Side-chain edits in a nanobody designed against a Rhizobium DUF6894 protein

The target was a DUF6894 domain-containing protein from an unclassified Rhizobium, possibly a single domain of it: MARYFFHIREDDQIEEDLEGIDLPNLAAVQEEALQAAREIVAELVVQGEQIGKKRFEIVDENGDIIAVYPISAVVK

The starting nanobody, numbered sequentially rather than by an antibody scheme, was: EVQLVESGGGLVQPGGSLRLSCAASGGTGRIYSMGWFRQAPGKEREFVAAIRLRSGRTAYADSVKGRFTISADNSKNTAYLQMNSLKPEDTAVYYCAKRAILGDYDWGQGTLVTVSS

Folding the sequences together gives this model.
């Protein structure tokens, strides 16, 4: 179990995750990122907004970026 | 406008228990997470616990792991923080926080928890 922070970055702007999620391994991190990205895309559609270049930057407790996932990757 | 209704604070002896509640109402969009941050006098606000409402996944600060449990009732947009084995260092104002799937955090007014003999 470690805590991972799912920040959302688009160009120079970042939406910080102040809470994180405790997850057991990197496979769980990828699964959570996919689930969260689907929720984000659905809400963008409901609000009439574009996905743009939004991406997850996933950071561990040490501040290291361990993964980056484009949010648009769920729409294929 | 988002409203966060907090309850459950108070004075308790070391080793005691309290349960905080936070109900979110108003606002637009779906809720991503609910949780608590706390601020002791003279200190910066710090993260305590949070829960993702859809997945039920949680996060805890190291200082509260094993003692605090966060849960949620999605049908009521309500989160609960069960605080057991309370210590004097848990004394703080506890702020409920809610994050929509799109957007920033909304914060409650705070609930004082005092742990003292």
């Amino acid at each position: 179990m470690a805590r991972y922070f799912f920040h959302i970055r688009e160009d120079d702007q970042i939406e910080e995750d102040l809470e994180g999620i405790d997850l057991p391994n990197l496979a769980a991190v990828q699964e959570e990122a996919l689930q969260a990205a689907r929720e984000i895309v659905a809400e963008l559609v409901v609000q009439g907004e574009q996905i743009g270049k939004k991406r997850f930057e996933i950071v561990d407790e040490n501040g290291d970026i361990i993964a980056v996932y484009p949010i648009s990757a769920v729409v294929k | 406008e988002v409203q966060l209704v907090e309850s459950g604070g108070g004075l308790v002896q070391p080793g005691g228990s309290l349960r905080l509640s936070c109900a979110a109402s108003g606002g637009t969009g779906r809720i991503y997470s609910m949780g608590w941050f706390r601020q002791a006098p003279g200190k910066e606000r710090e993260f305590v616990a949070a829960i993702r409402l859809r997945s039920g996944r949680t996060a805890y600060a190291d200082s509260v792991k094993g003692r605090f449990t966060i849960s949620a009732d999605n049908s009521k947009n309500t989160a609960y923080l069960q605080m057991n084995s309370l210590k004097p260092e848990d004394t703080a104002v506890y702020y409920c926080a809610k994050r929509a799937i799109l957007g920033d955090y909304d914060w409650g007014q705070g609930t004082l928890v005092t742990v003292s003999s």

Binding was never measured, and every structure and outcome described here is a computational prediction.

1. The first round made the edit Y32F in CDR1, where the binder's Tyr32 only grazed the target's helical residues Ala36 and Glu39. The variant scored level with the starting design, which remained the template. Phe32 lay more closely against both residues, while the binder's Arg52 gained contact with target Glu32 and lost its salt bridge to Glu39. The tyrosine hydroxyl appeared dispensable.

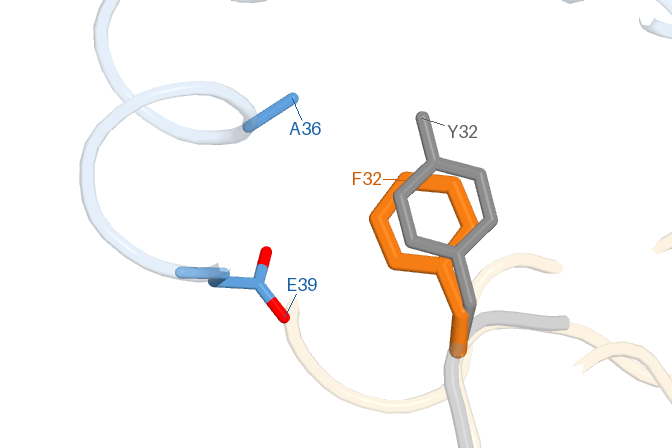
Y32F beside target Ala36 and Glu39, with the old side chain in gray, the new one in orange and target residues in blue. Throughout, dashed lines are the polar contacts of just the one model drawn; the text follows the consensus of the predictions, so the two can differ.

2. R99G removed a CDR3 side chain that lay at the edge of contact with the target's acidic run of Glu15, Glu16 and Asp17. Predicted binding was far weaker, and the variant could not be placed reliably on the target. A positive charge may have mattered here even without close contact, or the flexibility of glycine may have unsettled the loop.

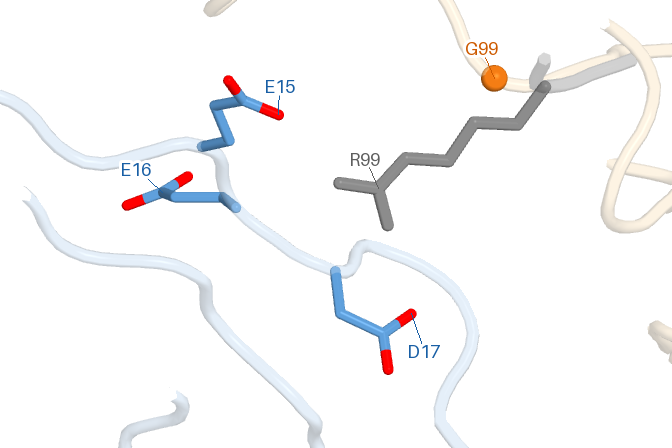
R99G overlaid on the template's pose, with target Glu15, Glu16 and Asp17.

3. In CDR2, Arg54 rested against target Glu39 without forming a salt bridge, and R54I replaced it with a branched hydrocarbon. The modelled interface neither improved nor deteriorated appreciably, so the template was kept. Ile54 met the same glutamate, suggesting that in this setting the position supplied mainly surface contact.

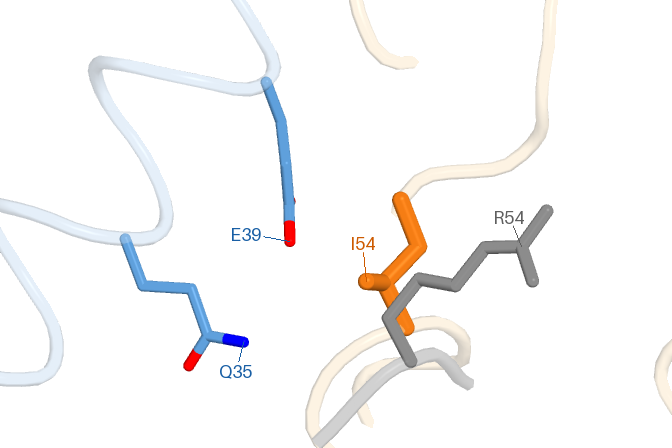
R54I with target Gln35 and Glu39.

4. R52N shortened another CDR2 arginine, one that leaned on target Ile21 and formed salt bridges with Glu32 and Glu39. This variant was predicted to bind more weakly. Asn52 only just reached Glu32. Other binder residues found new partners, with Tyr32 hydrogen bonding to Glu32, Arg54 pairing with Glu39 and Arg99 meeting Asp17, but these evidently did not replace the reach and charge of Arg52.

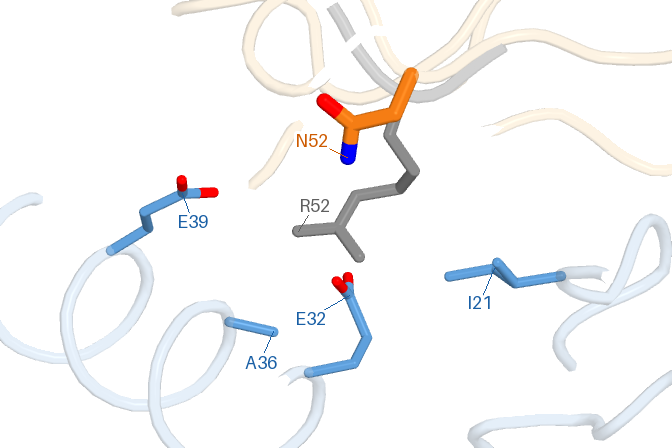
R52N with target Ile21, Glu32, Ala36 and Glu39.

5. Leu102 in CDR3 sat against Glu43 and Leu44 of the target helix. With the edit L102V, predicted binding was essentially unchanged, and leucine was retained. Valine kept both contacts, and the binder's Arg30 settled against Glu43, adding a backbone hydrogen bond. Either aliphatic side chain seemed adequate for this patch.

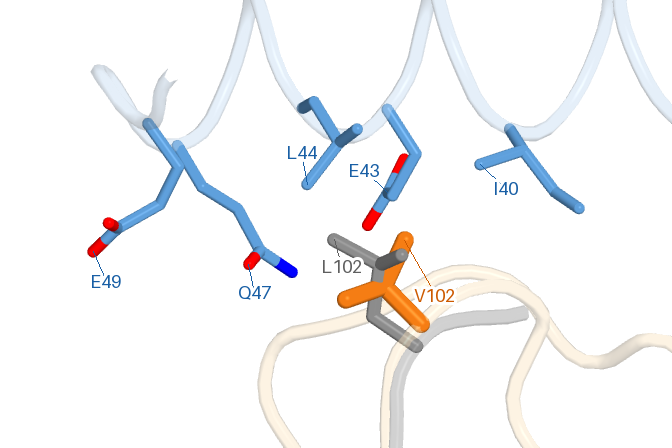
L102V with target Ile40, Glu43, Leu44, Gln47 and Glu49.

6. The edit S33N enlarged a CDR1 residue that hydrogen bonded to Glu19 in a target loop. The variant scored below the template. Asn33 preserved the bond, the binder's Tyr105 also bonded to Glu19, and binder Asp62 no longer lay near the like-charged target Glu61. These changes did not explain the decline, although asparagine may have fitted poorly among the binder residues surrounding Glu19.

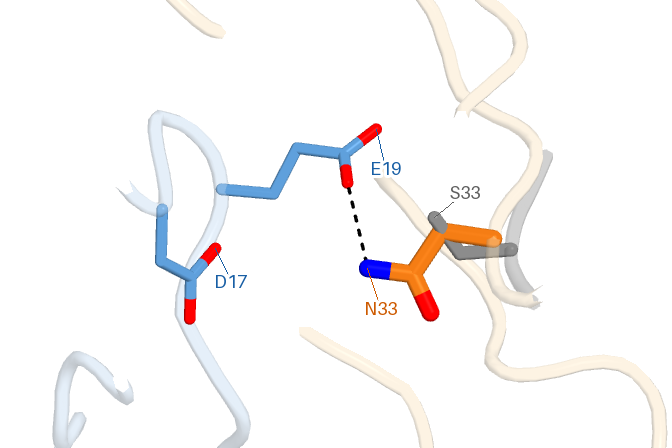
S33N with target Asp17 and Glu19.

7. Y32L exchanged the binder's Tyr32, with its marginal contacts to target Ala36 and Glu39, for an aliphatic residue. The modelled interface improved, and the variant became the template. Leu32 merely brushed Glu39, and the salt bridge from binder Arg52 to Glu39 disappeared, so no new contact accounted for the gain. A smaller side chain may have let the neighbouring loops sit more comfortably against the helix.

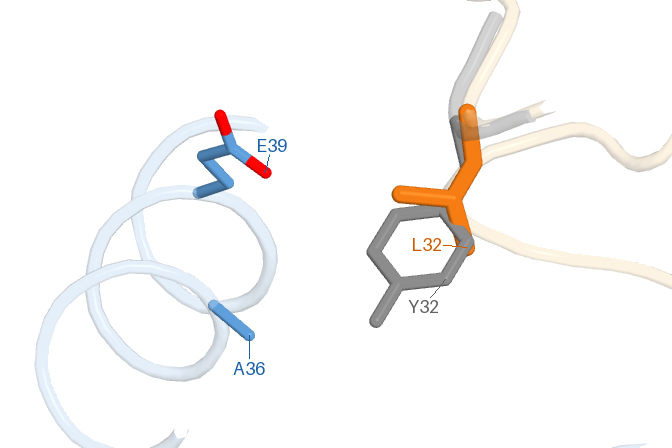
Y32L with target Ala36 and Glu39.

8. Thr58 of CDR2 formed a main-chain hydrogen bond with the main chain of Asp22, in a target strand. T58F scored about the same as the template and was not adopted. Phe58 made the same bond, as might be expected of an interaction that involves neither side chain, and its ring found no additional partner.

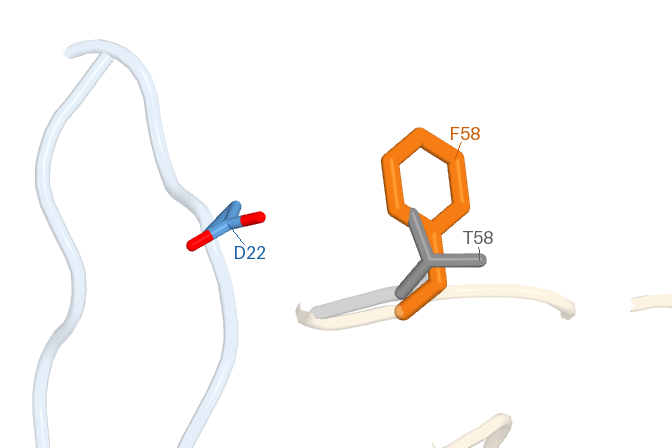
T58F with target Asp22.

9. R57N altered a CDR2 arginine that lay across target Ile21 and Leu23 and formed a salt bridge with Glu32. The variant was predicted to bind more tightly and replaced the template. Asn57 gave up Leu23 but stayed on Ile21 and hydrogen bonded to Glu32. The binder's Arg54 now paired with Glu32 and met Gln35, while Arg52 lost its bridge to Glu32. Removing one of several closely spaced arginines plausibly eased their competition for this carboxylate.

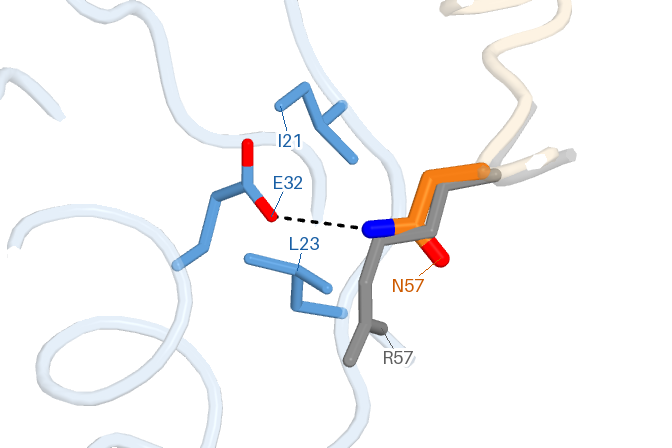
R57N with target Ile21, Leu23 and Glu32.

10. In the new template, the binder's Arg54 formed salt bridges with target Glu32 and Glu39 and lay against Gln35 and Glu39. R54S cut it back to a small polar residue, and the modelled interface deteriorated sharply. Ser54 offered only a hydrogen bond to Glu39, and the return of binder Arg52 to Glu32 did not compensate. Position 54 had apparently become an anchor that needed length and charge.

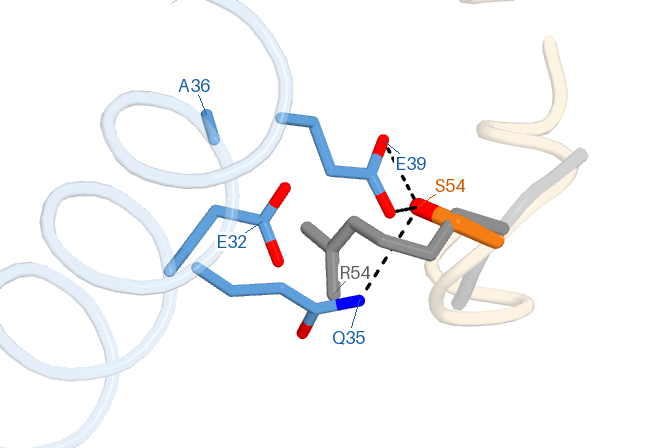
R54S with target Glu32, Gln35, Ala36 and Glu39.

11. R99K kept the positive charge of the binder's Arg99, which still only skimmed target Glu15, Glu16 and Asp17. Predicted binding was stronger, and the edit was carried forward. Lys99 lay along Glu15 and formed a salt bridge with it. Read alongside the glycine variant, this suggested that the site favored a cation and that lysine's compact amino group was easier to position than a guanidinium.

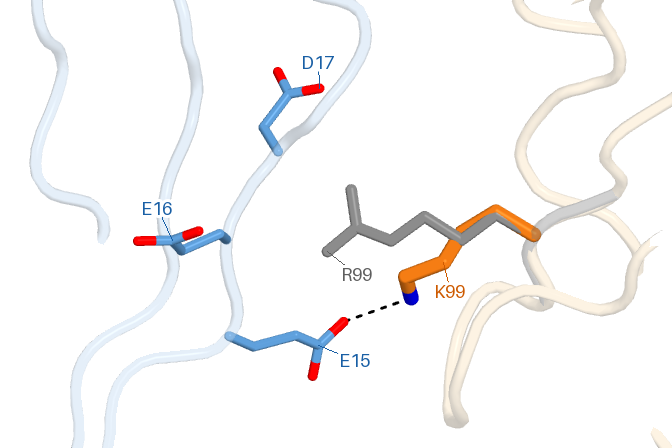
R99K with target Glu15, Glu16 and Asp17.

12. L32F restored an aromatic ring where the binder's Leu32 made slight contact with target Glu39. The variant scored far below the template. Phe32 pressed against Ala36 and Glu39, but binder Arg54 lost its hold on Glu32 and Gln35, and Arg30 no longer rested on Glu43. Phenylalanine had been equivalent to tyrosine in the first round, and both fared worse than leucine, so a ring here probably gained local contact at its neighbours' expense.

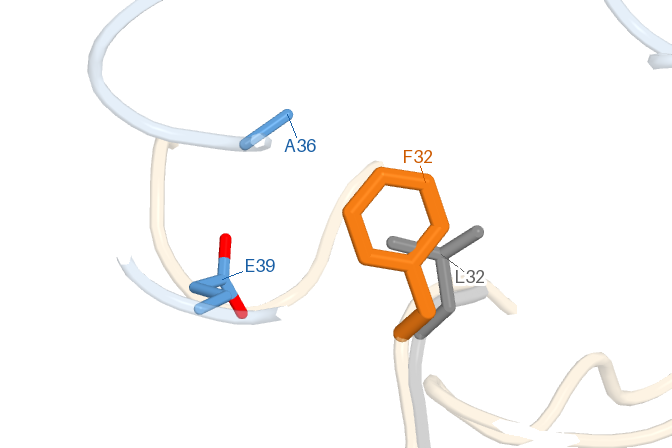
L32F with target Ala36 and Glu39.

13. Ile101 in CDR3 sat on the target helix among Glu39, Ile40 and Glu43. The I101Y variant was predicted to bind much worse. Tyr101 shifted away from Glu43 toward Ala36 and hydrogen bonded to Gln35. On the binder, Arg30 exchanged Glu43 for a salt bridge with Glu39, Ser55 reached Glu32, Asn57 met Leu23, and Phe37 left Glu19. Such widespread rearrangement suggested that the ring was too large for the site.

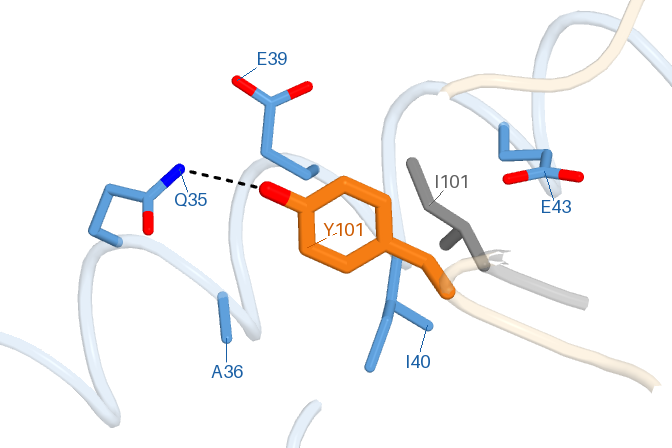
I101Y with target Gln35, Ala36, Glu39, Ile40 and Glu43.

14. G29F added a large side chain to CDR1, where Gly29 lay just within reach of target Glu43 and Gln47. Predicted binding became much weaker. Phe29 made contact with both residues, but the adjacent Arg30 lost its backbone hydrogen bond and packing with Glu43, and binder Arg54 lost its bridge to Glu32. The loop may have depended on glycine's small size or conformational freedom.

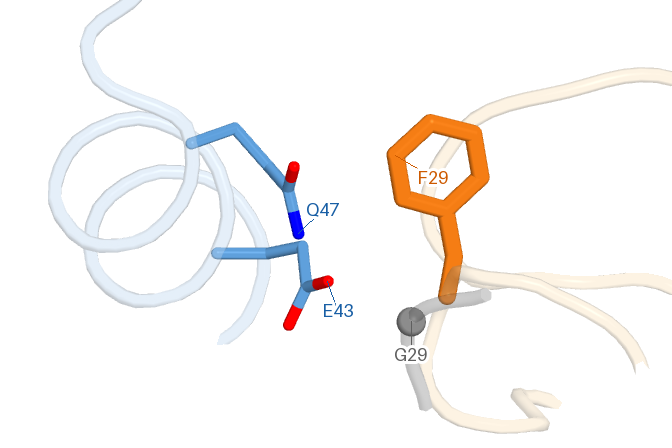
G29F with target Glu43 and Gln47.

15. R54I was tried again, now with the binder's Arg54 engaging target Glu32, Gln35 and Glu39. This time the variant scored below the template. Ile54 touched only Glu39, while binder Arg30 formed salt bridges with Glu39 and Glu43 and Ser55 bonded to Glu32. The contrast with round 3 probably arose because the arginine now had salt bridges to lose.

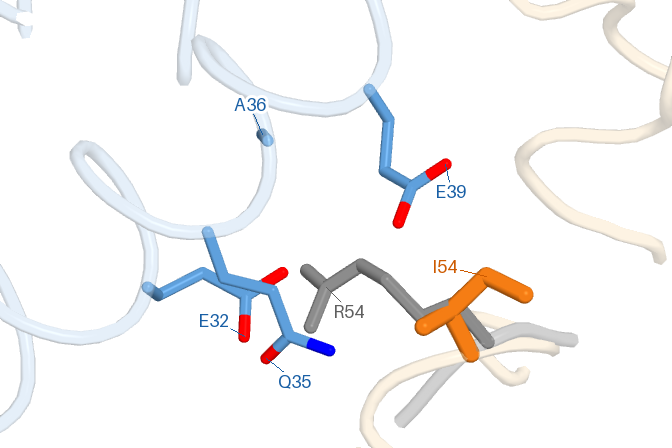
R54I with target Glu32, Gln35, Ala36 and Glu39.

16. Tyr105 of CDR3 covered Leu18 and Glu19 in the target loop and hydrogen bonded to the Leu18 backbone. After the edit Y105N, the modelled interface deteriorated greatly. Asn105 made no persistent contact with the target. Although binder Ser55 gained a bond to Glu32, Arg54 lost its bridge there and Arg30 left Glu43. Asparagine was presumably too short to supply either the ring's surface or its hydrogen bond.

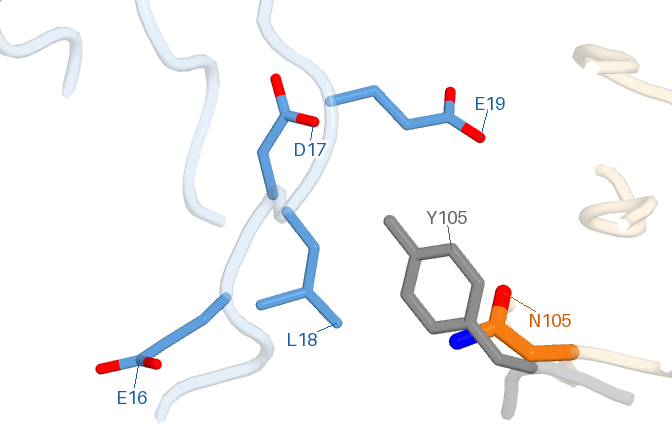
Y105N with target Glu16, Asp17, Leu18 and Glu19.

17. R54S was repeated on the template carrying Lys99, in which Arg54 still bridged target Glu32 and Glu39 and touched Gln35. The variant was again predicted to bind far more weakly. Ser54 hydrogen bonded to Glu39, and no other residue gained a contact. Serine thus cost more than isoleucine on the same template, hinting that side-chain bulk counted as well as charge.

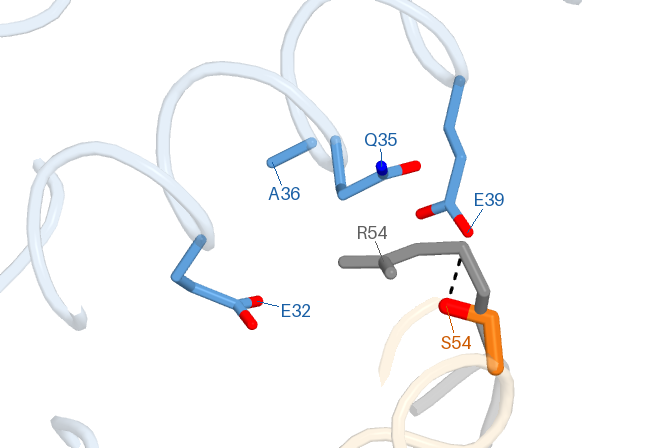
R54S on the Lys99 template, with target Glu32, Gln35, Ala36 and Glu39.

18. The binder's Arg52 by now formed a salt bridge with target Asp17 while still resting on Ile21. R52F scored well below the template, a large decline. Phe52 lay against Gly20 and Ile21 but could not pair with the aspartate, and binder Lys99 and Arg30 lost their packing on Glu15 and Glu43, respectively. Since asparagine had also been unfavorable, this position seemed to need a positive charge that neither polarity nor bulk could replace.

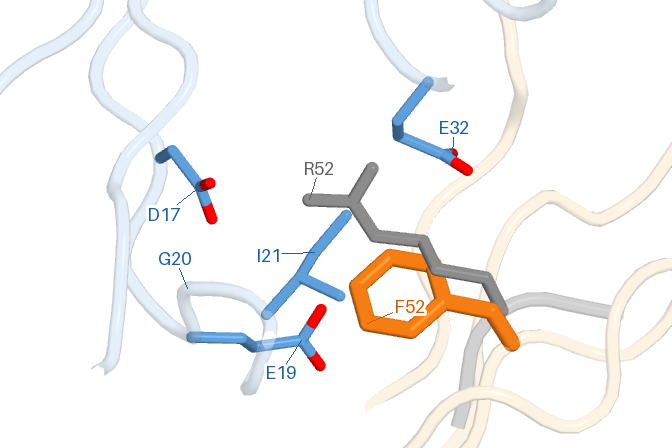
R52F with target Asp17, Glu19, Gly20, Ile21 and Glu32.

The best design was the template established in round 11, carrying Y32L, R57N and R99K. It scored far above the starting nanobody, and its interface was predicted with confidence.

Its sequence was: EVQLVESGGGLVQPGGSLRLSCAASGGTGRILSMGWFRQAPGKEREFVAAIRLRSGNTAYADSVKGRFTISADNSKNTAYLQMNSLKPEDTAVYYCAKKAILGDYDWGQGTLVTVSS

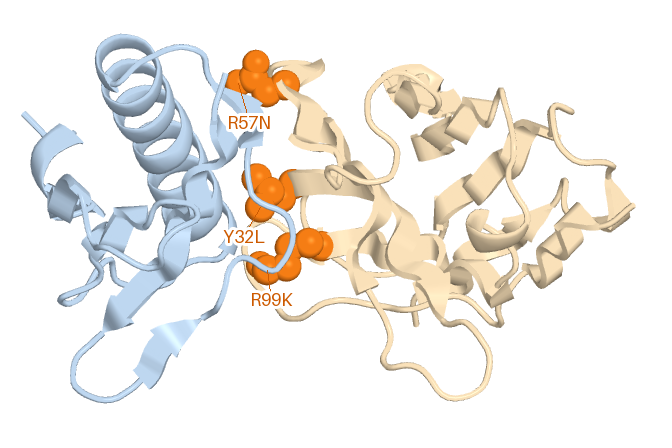
The final complex, with the target in pale blue, the binder in pale orange and the side chains that differ from the start as orange spheres.

Against this acidic surface, the predictions favored well-placed positive charges: binder Arg54 between Glu32 and Glu39, Arg52 at Asp17 and Ile21, and Lys99 at Glu15. More charge was not always preferred, since neutral Asn57 served better than arginine beside Ile21 and Glu32.

At the target's Leu18 and Glu19, the models favored the ring and hydrogen bond of binder Tyr105 and the small hydroxyl side chain of Ser33. Binder Phe37, Phe47 and Ala50 also surrounded Glu19 but were never varied. Along the helix, aliphatic residues were preferred, with Ile101 on Glu39, Ile40 and Glu43, and either leucine or valine at 102 on Glu43 and Leu44. Position 58 held target Asp22 through its backbone and tolerated phenylalanine.

The predictions disfavored aromatic rings at binder positions 29, 32 and 101 facing the helix, uncharged residues at 52, 99 and, once its salt bridges had formed, 54, and shortening of Tyr105. Many of these edits also loosened the contact between binder Arg30 and target Glu43, so a new local contact was best judged by what it displaced elsewhere.